Target, a ClpS core domain-containing adaptor protein from the Bacteroidota/Chlorobiota group: MTSKEIKRKQSGNPGNDSAKDNFLILHNDNVHSFDYVTHALIEICEHTFEQASQCTLITHYKGKCDIKKGGLKALKPLKDALTERNLNATIN

Starting nanobody: QLQLVESGGGLVQAGGSMRLSCAASGSISGYPMGWHRQAPGKQRELVAAILYAATVYDDSVKGRFTISRDNTKNTVYLQMNSLKVEDTAVYYCARLGKNFGDDDYWGQGTQVTVSS

Here is the predicted structure of the unmutated complex.
């Protein structure tokens, strides 16, 4: 990573292998149903039905939603599980 | 075939209020419902959406508009307060498909005109 240059975007959070705060982000794909996404969030991210419904709606209409906060090591298994469900998830 | 009929549009003075209704000919329970608008020369854009109790709003209307639904009447509402001239548009009600391959359904739209 080059730090002195003009960053093209807000740099992703500095990578941190410890329990610092990162965000797991779900991105809209226009493929999966609202029910599919909502249940995946409940099962994988342990959302309540209310949290999952809200994140599903935000993801669809705003393009993305921060769905969980945590350390990189805690978030990576969740990202991988969402990806296994063919959902577009990233960690920032 | 699901039919959506918008009503309640018209002419209103800036700063005023208006309530839109969208009556569905069938069940809306469990479906994402939304209001979109299209101003002349612009793309149709989301205004507000509701899924169960969860809601989302376009930033330009947040705090001024409220979407609600009455599943027993198969009706969705948009309460619009503190209206601005830039809210002038045709407002469309929509029921989005909730499963892969489902169709989306759109109403014919109702004109909202906000005069200064």
């Amino acid at each position: 990573m080059t730090s002195k240059e003009i960053k093209r975007k807000q740099s992703g959070n500095p990578g941190n292998d410890s329990a610092k705060d990162n965000f797991l982000i779900l991105h809209n794909d226009n493929v999966h149903s609202f029910d599919y996404v909502t249940h995946a969030l409940i099962e994988i991210c342990e959302h309540t039905f209310e949290q999952a419904s809200q994140c599903t709606l935000i993801t669809h209409y705003k393009g993305k939603c921060d769905i969980k906060k945590g350390g990189l090591k805690a978030l990576k298994p969740l990202k991988d599980a969402l990806t296994e469900r063919n959902l577009n998830a990233t960690i920032n | 075939q699901l039919q959506l009929v918008e009503s309640g549009g018209g002419l209103v003075q800036a700063g005023g209020s208006m309530r839109l209704s969208c009556a569905a000919s069938g069940s809306i329970s469990g479906y994402p419902m939304g209001w979109h608008r299209q101003a002349p020369g612009k793309q149709r854009e989301l205004v507000a959406a509701i899924l169960y109790a969860a809601t989302v709003y376009d930033d330009s209307v947040k705090g001024r508009f409220t979407i609600s639904r009455d599943n027993t009447k198969n009706t969705v509402y948009l309460q619009m307060n503190s209206l601005k001239v830039e809210d002038t548009a045709v407002y469309y009600c929509a029921r989005l498909g909730k499963n892969f391959g489902d169709d989306d359904y759109w109403g014919q739209g109702t004109q909202v005109t906000v005069s200064s």

The site combines a helical surface, including target Phe34, Phe49, Leu57 and Tyr61, with a loop around target Val31. The structures are modeled and every binding effect is a prediction, with nothing measured. Numbering runs sequentially along each chain, and residues belong to the binder unless marked as the target's. Each variant is made from the parent sequence, the best design so far, and compared with it.

What does Ile50→Met do at a CDR2 position that only grazes target Leu57? Predicted binding is essentially unchanged, so the parent sequence stays. Methionine makes the same marginal contact, suggesting that this side chain contributes little to the interface.

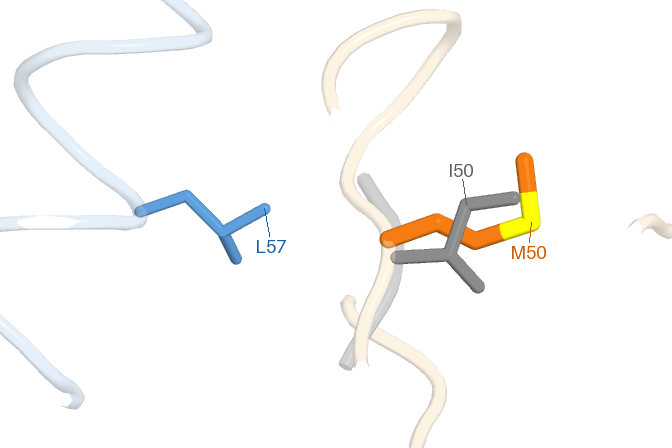
Ile50→Met beside target Leu57, with the old side chain gray, the new one orange and the target blue. These views use one predicted model apiece and draw its polar contacts as dashes; the text follows the consensus of the predictions, so the two can differ.

Thr55 hydrogen-bonds through its backbone to target Gln54, so what follows from Thr55→His? The calculation shows no clear preference, and threonine stays. Histidine keeps the bond, which requires no particular side-chain group.

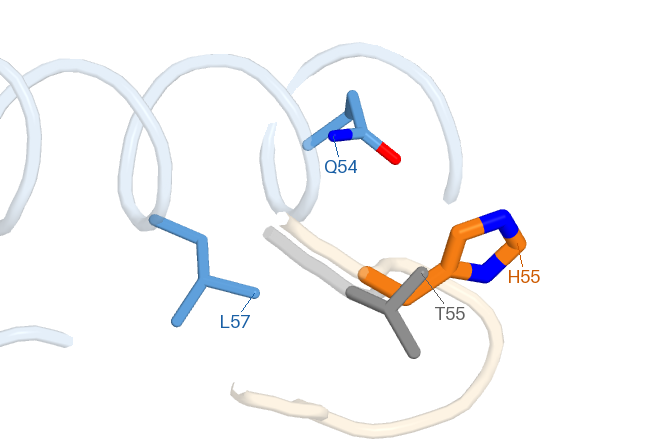
Thr55→His with target Gln54 and Leu57.

How does Gly97→Glu fare in CDR3, where glycine scarcely reaches target Phe34? Predicted binding is about the same, and glycine remains. Glutamate comes into no fuller contact, so its added length and charge apparently find no partner.

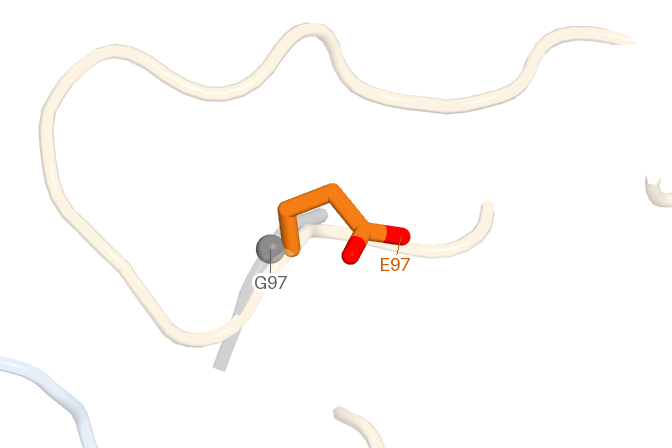
Gly97→Glu, with no target residue near enough to draw.

Leu51 in CDR2 rests against target Phe34 and Leu57; what happens with Leu51→Phe? Predicted binding is improved, and this variant becomes the parent sequence. Phe51 keeps both contacts and adds target Ser53. In CDR3, Asn99 now meets target Ser33, while Phe100 gains contact with target Asp29 and a backbone hydrogen bond with target His32. The larger aromatic ring probably fills this hydrophobic space better than leucine.

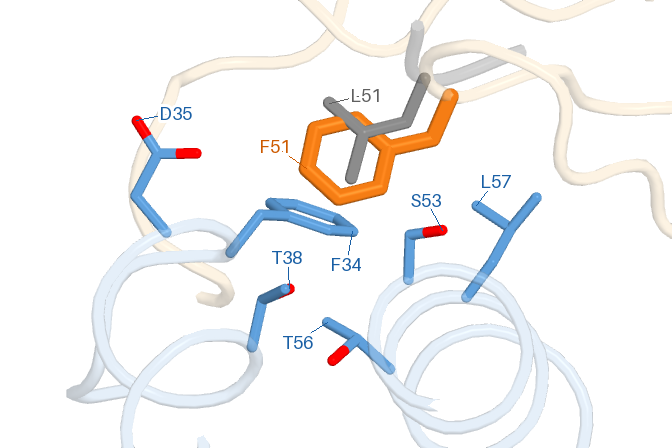
Leu51→Phe among target Phe34, Ser53, Thr56 and Leu57.

What about Pro32→Val in CDR1, where proline lies against target Phe34? The calculation strongly favors it, and it is carried forward. Valine touches target Phe34, Leu57 and Tyr61, while Phe51 adds target Thr56 and Phe100 meets target Val31. Bridging three hydrophobic side chains plausibly outweighs what CDR3 loses: contacts with target Tyr61 and Ser33, and a backbone bond with target Phe34.

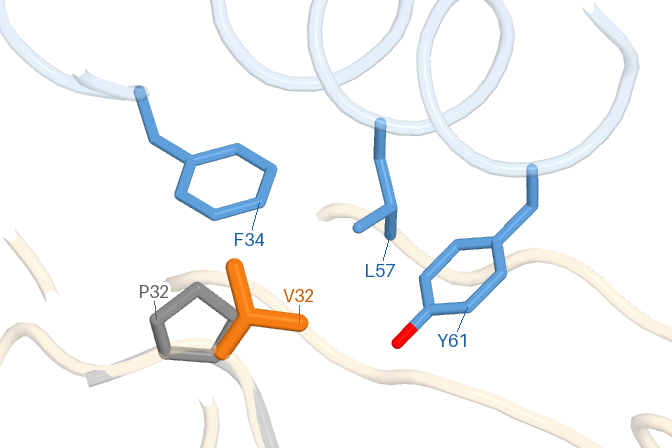
Pro32→Val with target Phe34, Leu57 and Tyr61.

Tyr52 leans on target Phe49, so what comes of Tyr52→Asn? Predicted binding is greatly reduced, and tyrosine stays. Asparagine still touches target Phe49 and adds a hydrogen bond to target Ser53, but a small amide seems a poor replacement for a broad aromatic surface.

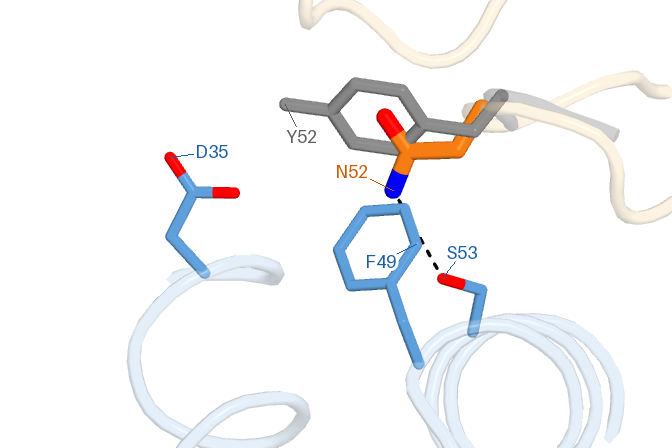
Tyr52→Asn with target Asp35, Phe49 and Ser53.

What does Val32→Phe/Phe51→Ala/Tyr52→Leu do to residues that together cover target Phe34, Phe49, Ser53, Thr56, Leu57 and Tyr61? It is strongly disfavored by the calculation and set aside. The model cannot place this variant reliably, so its contacts are unknown. Crowding at position 32 and lost rings at 51 and 52 are possible causes that this variant cannot separate.

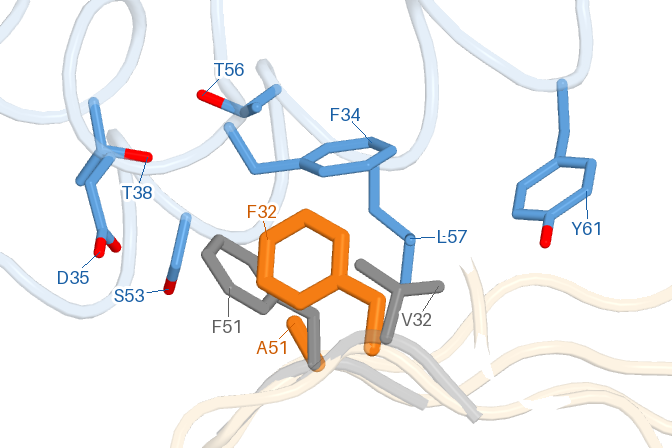
Val32→Phe/Phe51→Ala laid onto the parent's pose, with target Phe34, Leu57 and Tyr61.

Ile50 grazes target Leu57, the Thr55 backbone bonds to target Gln54, and Phe100 touches target Val31; how does Ile50→Lys/Thr55→Phe/Phe100→Val compare? Predicted binding is roughly unchanged, and the parent sequence stands. All three contacts persist, although Phe51 loses target Thr56. In this pose, these positions appear to accept quite different side chains.

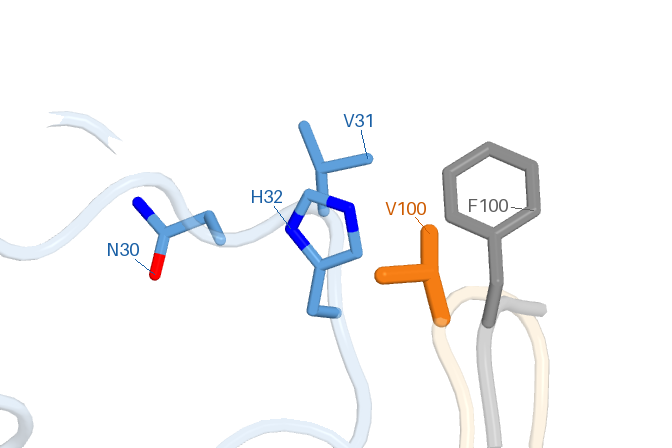
Phe100→Val with target Asn30, Val31 and His32.

What results from Phe51→Ser, where the ring sits among target Phe34, Ser53, Thr56 and Leu57? Predicted binding is sharply reduced, so phenylalanine remains. No dependable bound structure emerges, but serine is presumably too small and polar to fill the ring's place.

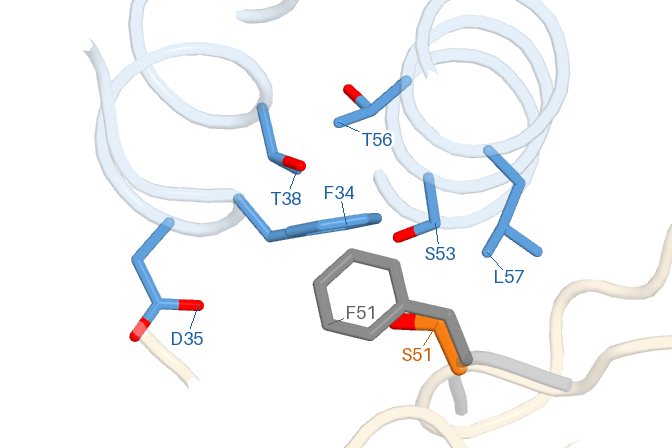
Phe51→Ser with target Phe34, Ser53, Thr56 and Leu57.

Val56 contacts target Leu57, Ile58 and Tyr61, Leu96 contacts target Phe34, and Lys98 skims target Ser33 and Phe34. What does Val56→Leu/Leu96→Ser/Lys98→Pro do? The calculation favors it, making it the parent sequence. Leu56 lies against target Leu57 and Tyr61, Ser96 meets target Phe34 and His60, and Pro98 forms a backbone hydrogen bond with target Phe34.

Tyr52 also gains a hydrogen bond to target Asp35, and Asn99 one to the backbone of target Ser33, while Tyr57 loses its backbone bond to target Lys62. Phe100 leaves target Val31 and now sits between the target's loop and helices. Proline may stiffen CDR3 while the smaller serine makes room, but no single substitution can be credited.

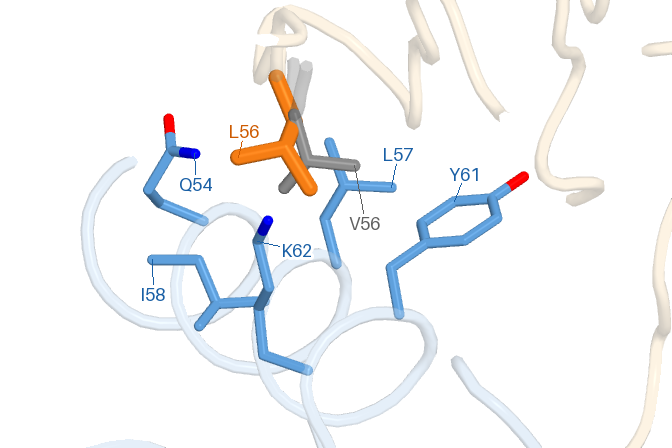
Val56→Leu with target Leu57, Ile58 and Tyr61.

How does Phe51→Asn fare, with the ring still contacting target Phe34, Ser53, Thr56 and Leu57? It is heavily disfavored by the calculation and dropped. Asparagine bonds to the backbone of target Ser53 and touches target Leu57, but loses target Phe34 and Thr56. The hydrogen bonds from Tyr52 and Pro98 also disappear. One new polar bond apparently cannot repay the lost hydrophobic packing.

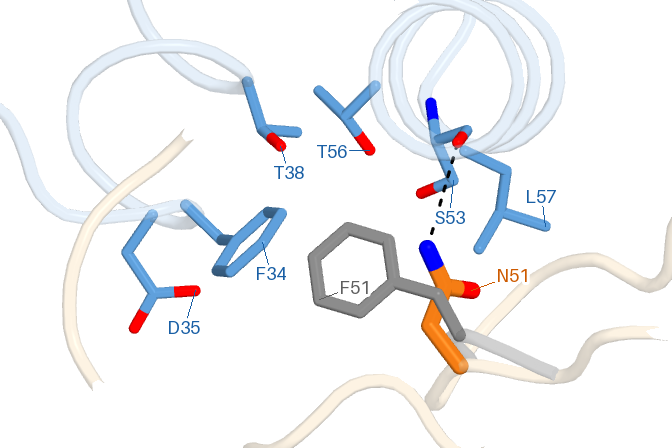
Phe51→Asn with target Phe34, Ser53, Thr56 and Leu57.

What is the effect of Thr55→Val, given threonine's backbone bond to target Gln54? Predicted binding is practically unchanged, and threonine is retained. The bond survives with a methyl replacing the hydroxyl, again suggesting that the main chain does the work here.

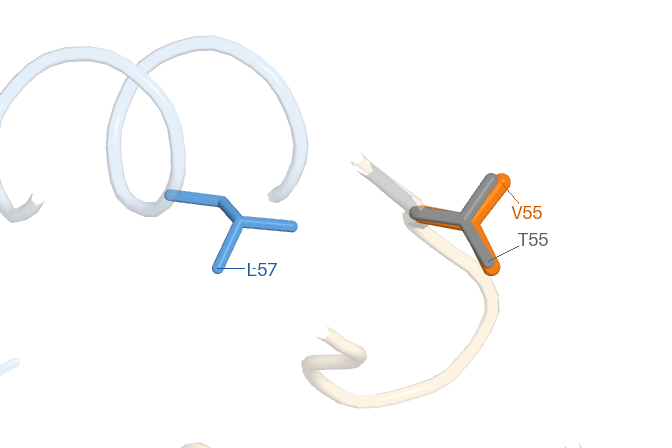
Thr55→Val beside target Leu57.

Ala54 touches target Ser53 and Gln54, and Thr55 bonds to the latter. Phe100 contacts target Asn28, Asn30, Ser33, Phe34, Val37, Thr59 and His60, with a backbone bond to target His32. What follows from Ala54→Thr/Thr55→Lys/Phe100→His? Predicted binding is reduced, and none is kept. Thr54 hydrogen-bonds to target Ser53, and His100 to target Asn28 and His60. However, Lys55 loses the backbone bond, and His100 retains packing only with target Phe34 and His60. Either loss could outweigh the new bonds.

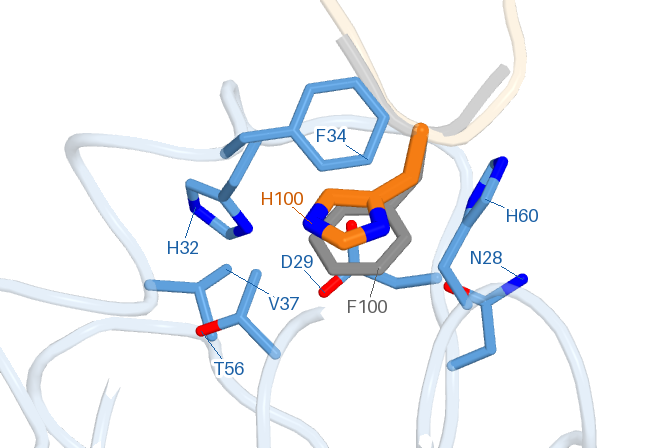
Phe100→His with target Asn28, His32, Phe34 and His60.

With Leu56, Ser96 and Pro98 now present, what does Phe51→Ser do at the contact with target Phe34, Ser53, Thr56 and Leu57? The calculation again strongly disfavors it, and the parent sequence stands. Serine keeps only target Leu57, while Pro98 and Asn99 lose their bonds to target Phe34 and Ser33. The ring may therefore help seat CDR3 as well.

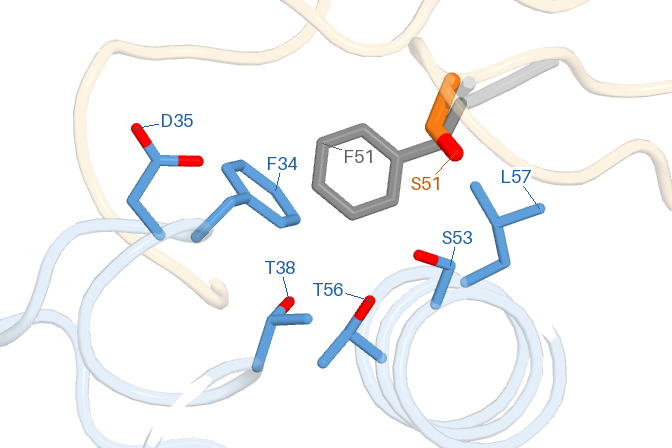
Phe51→Ser among target Phe34, Ser53, Thr56 and Leu57.

What about Phe51→Leu, which returns the starting residue to those same four target neighbors? Predicted binding is reduced, though less than with serine or asparagine, and Phe51 stays. Leucine holds target Phe34, Thr56 and Leu57 but misses target Ser53, and the same two CDR3 bonds vanish. Hydrophobicity seems to meet part of the need, with the ring's size and shape supplying the rest.

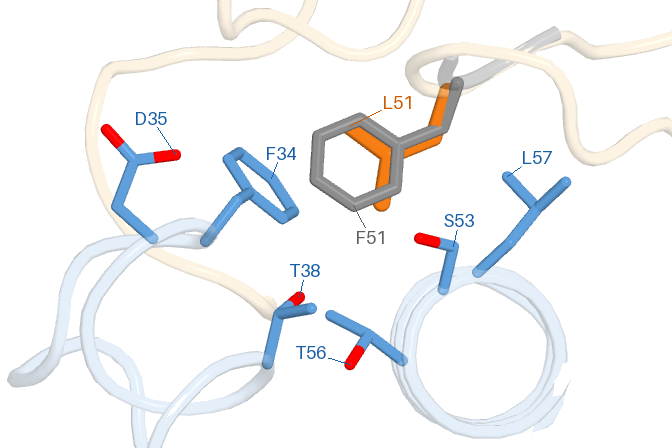
Phe51→Leu with target Phe34, Ser53, Thr56 and Leu57.

Phe100 spans the target's loop and its helical residues Phe34, Val37, Thr59 and His60; how does Phe100→Leu compare? It is disfavored by the calculation and not adopted. Leucine keeps the backbone bond with target His32 and touches target Asn28, Asp29 and Phe34, but no longer reaches target Val37, Thr59 or His60. Valine was tolerated in an earlier combination, so the ring's value probably depends on how CDR3 sits.

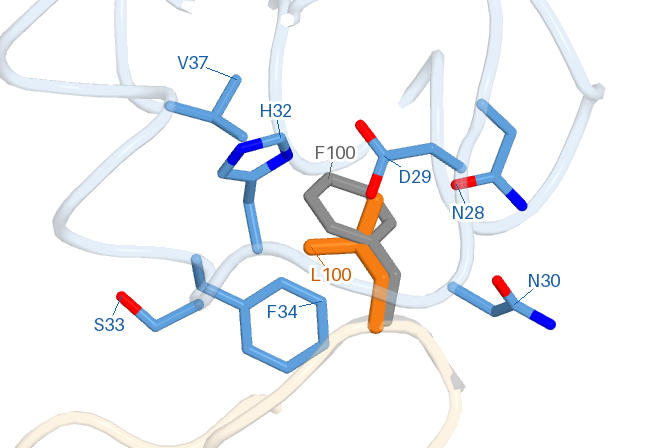
Phe100→Leu with target Asn28, Asp29, Phe34 and Val37.

What does Asn99→Arg do, where asparagine touches target Ser33 and bonds to its backbone? Predicted binding is nearly unchanged, so asparagine stays. Arginine gives up the bond but lies along target His32 and Ser33, perhaps an even trade.

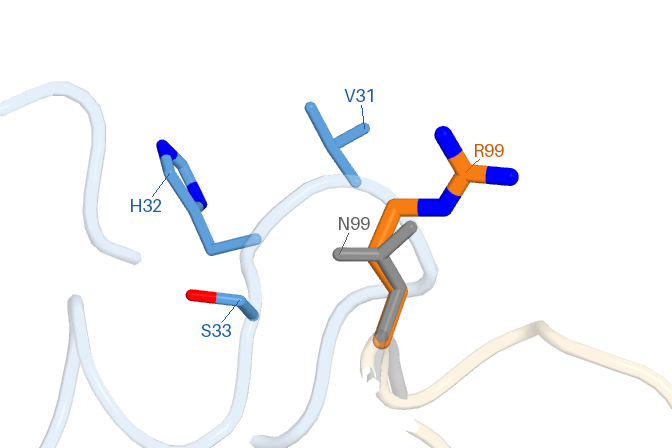
Asn99→Arg with target Val31, His32 and Ser33.

The best design overall carries Pro32→Val/Leu51→Phe/Val56→Leu/Leu96→Ser/Lys98→Pro. Its interface is modeled with confidence, and its predicted binding is greatly improved over the start.

Its sequence: QLQLVESGGGLVQAGGSMRLSCAASGSISGYVMGWHRQAPGKQRELVAAIFYAATLYDDSVKGRFTISRDNTKNTVYLQMNSLKVEDTAVYYCARSGPNFGDDDYWGQGTQVTVSS

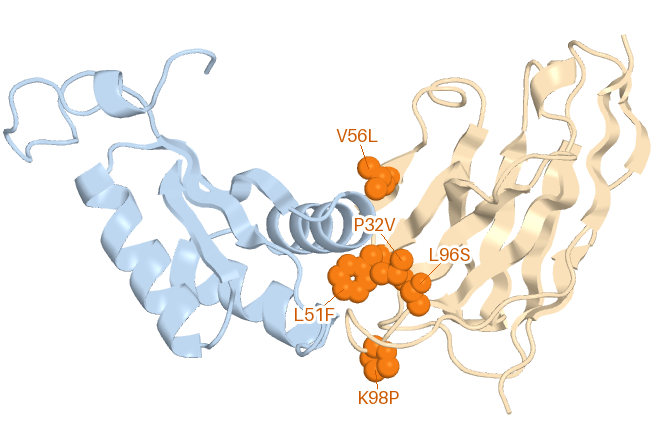
The final complex, with the target pale blue, the binder pale orange and side chains that differ from the start as orange spheres.

For this target, the predictions favor hydrophobic cover over its Phe34, Leu57 and Tyr61, supplied chiefly by a compact Val32 and an aromatic Phe51. They also favor Tyr52, which combines packing against target Phe49 with a hydrogen bond to target Asp35. Leu56, Ser96 and Pro98 are favored as a set, and in their presence phenylalanine is preferred at position 100, between the target's loop and helices. Positions 50, 55, 97 and 99 tolerate the single substitutions tried. The calculations argue against smaller or more polar replacements for the rings at 51 and 52, and at 100 in the final arrangement, even when a new hydrogen bond forms.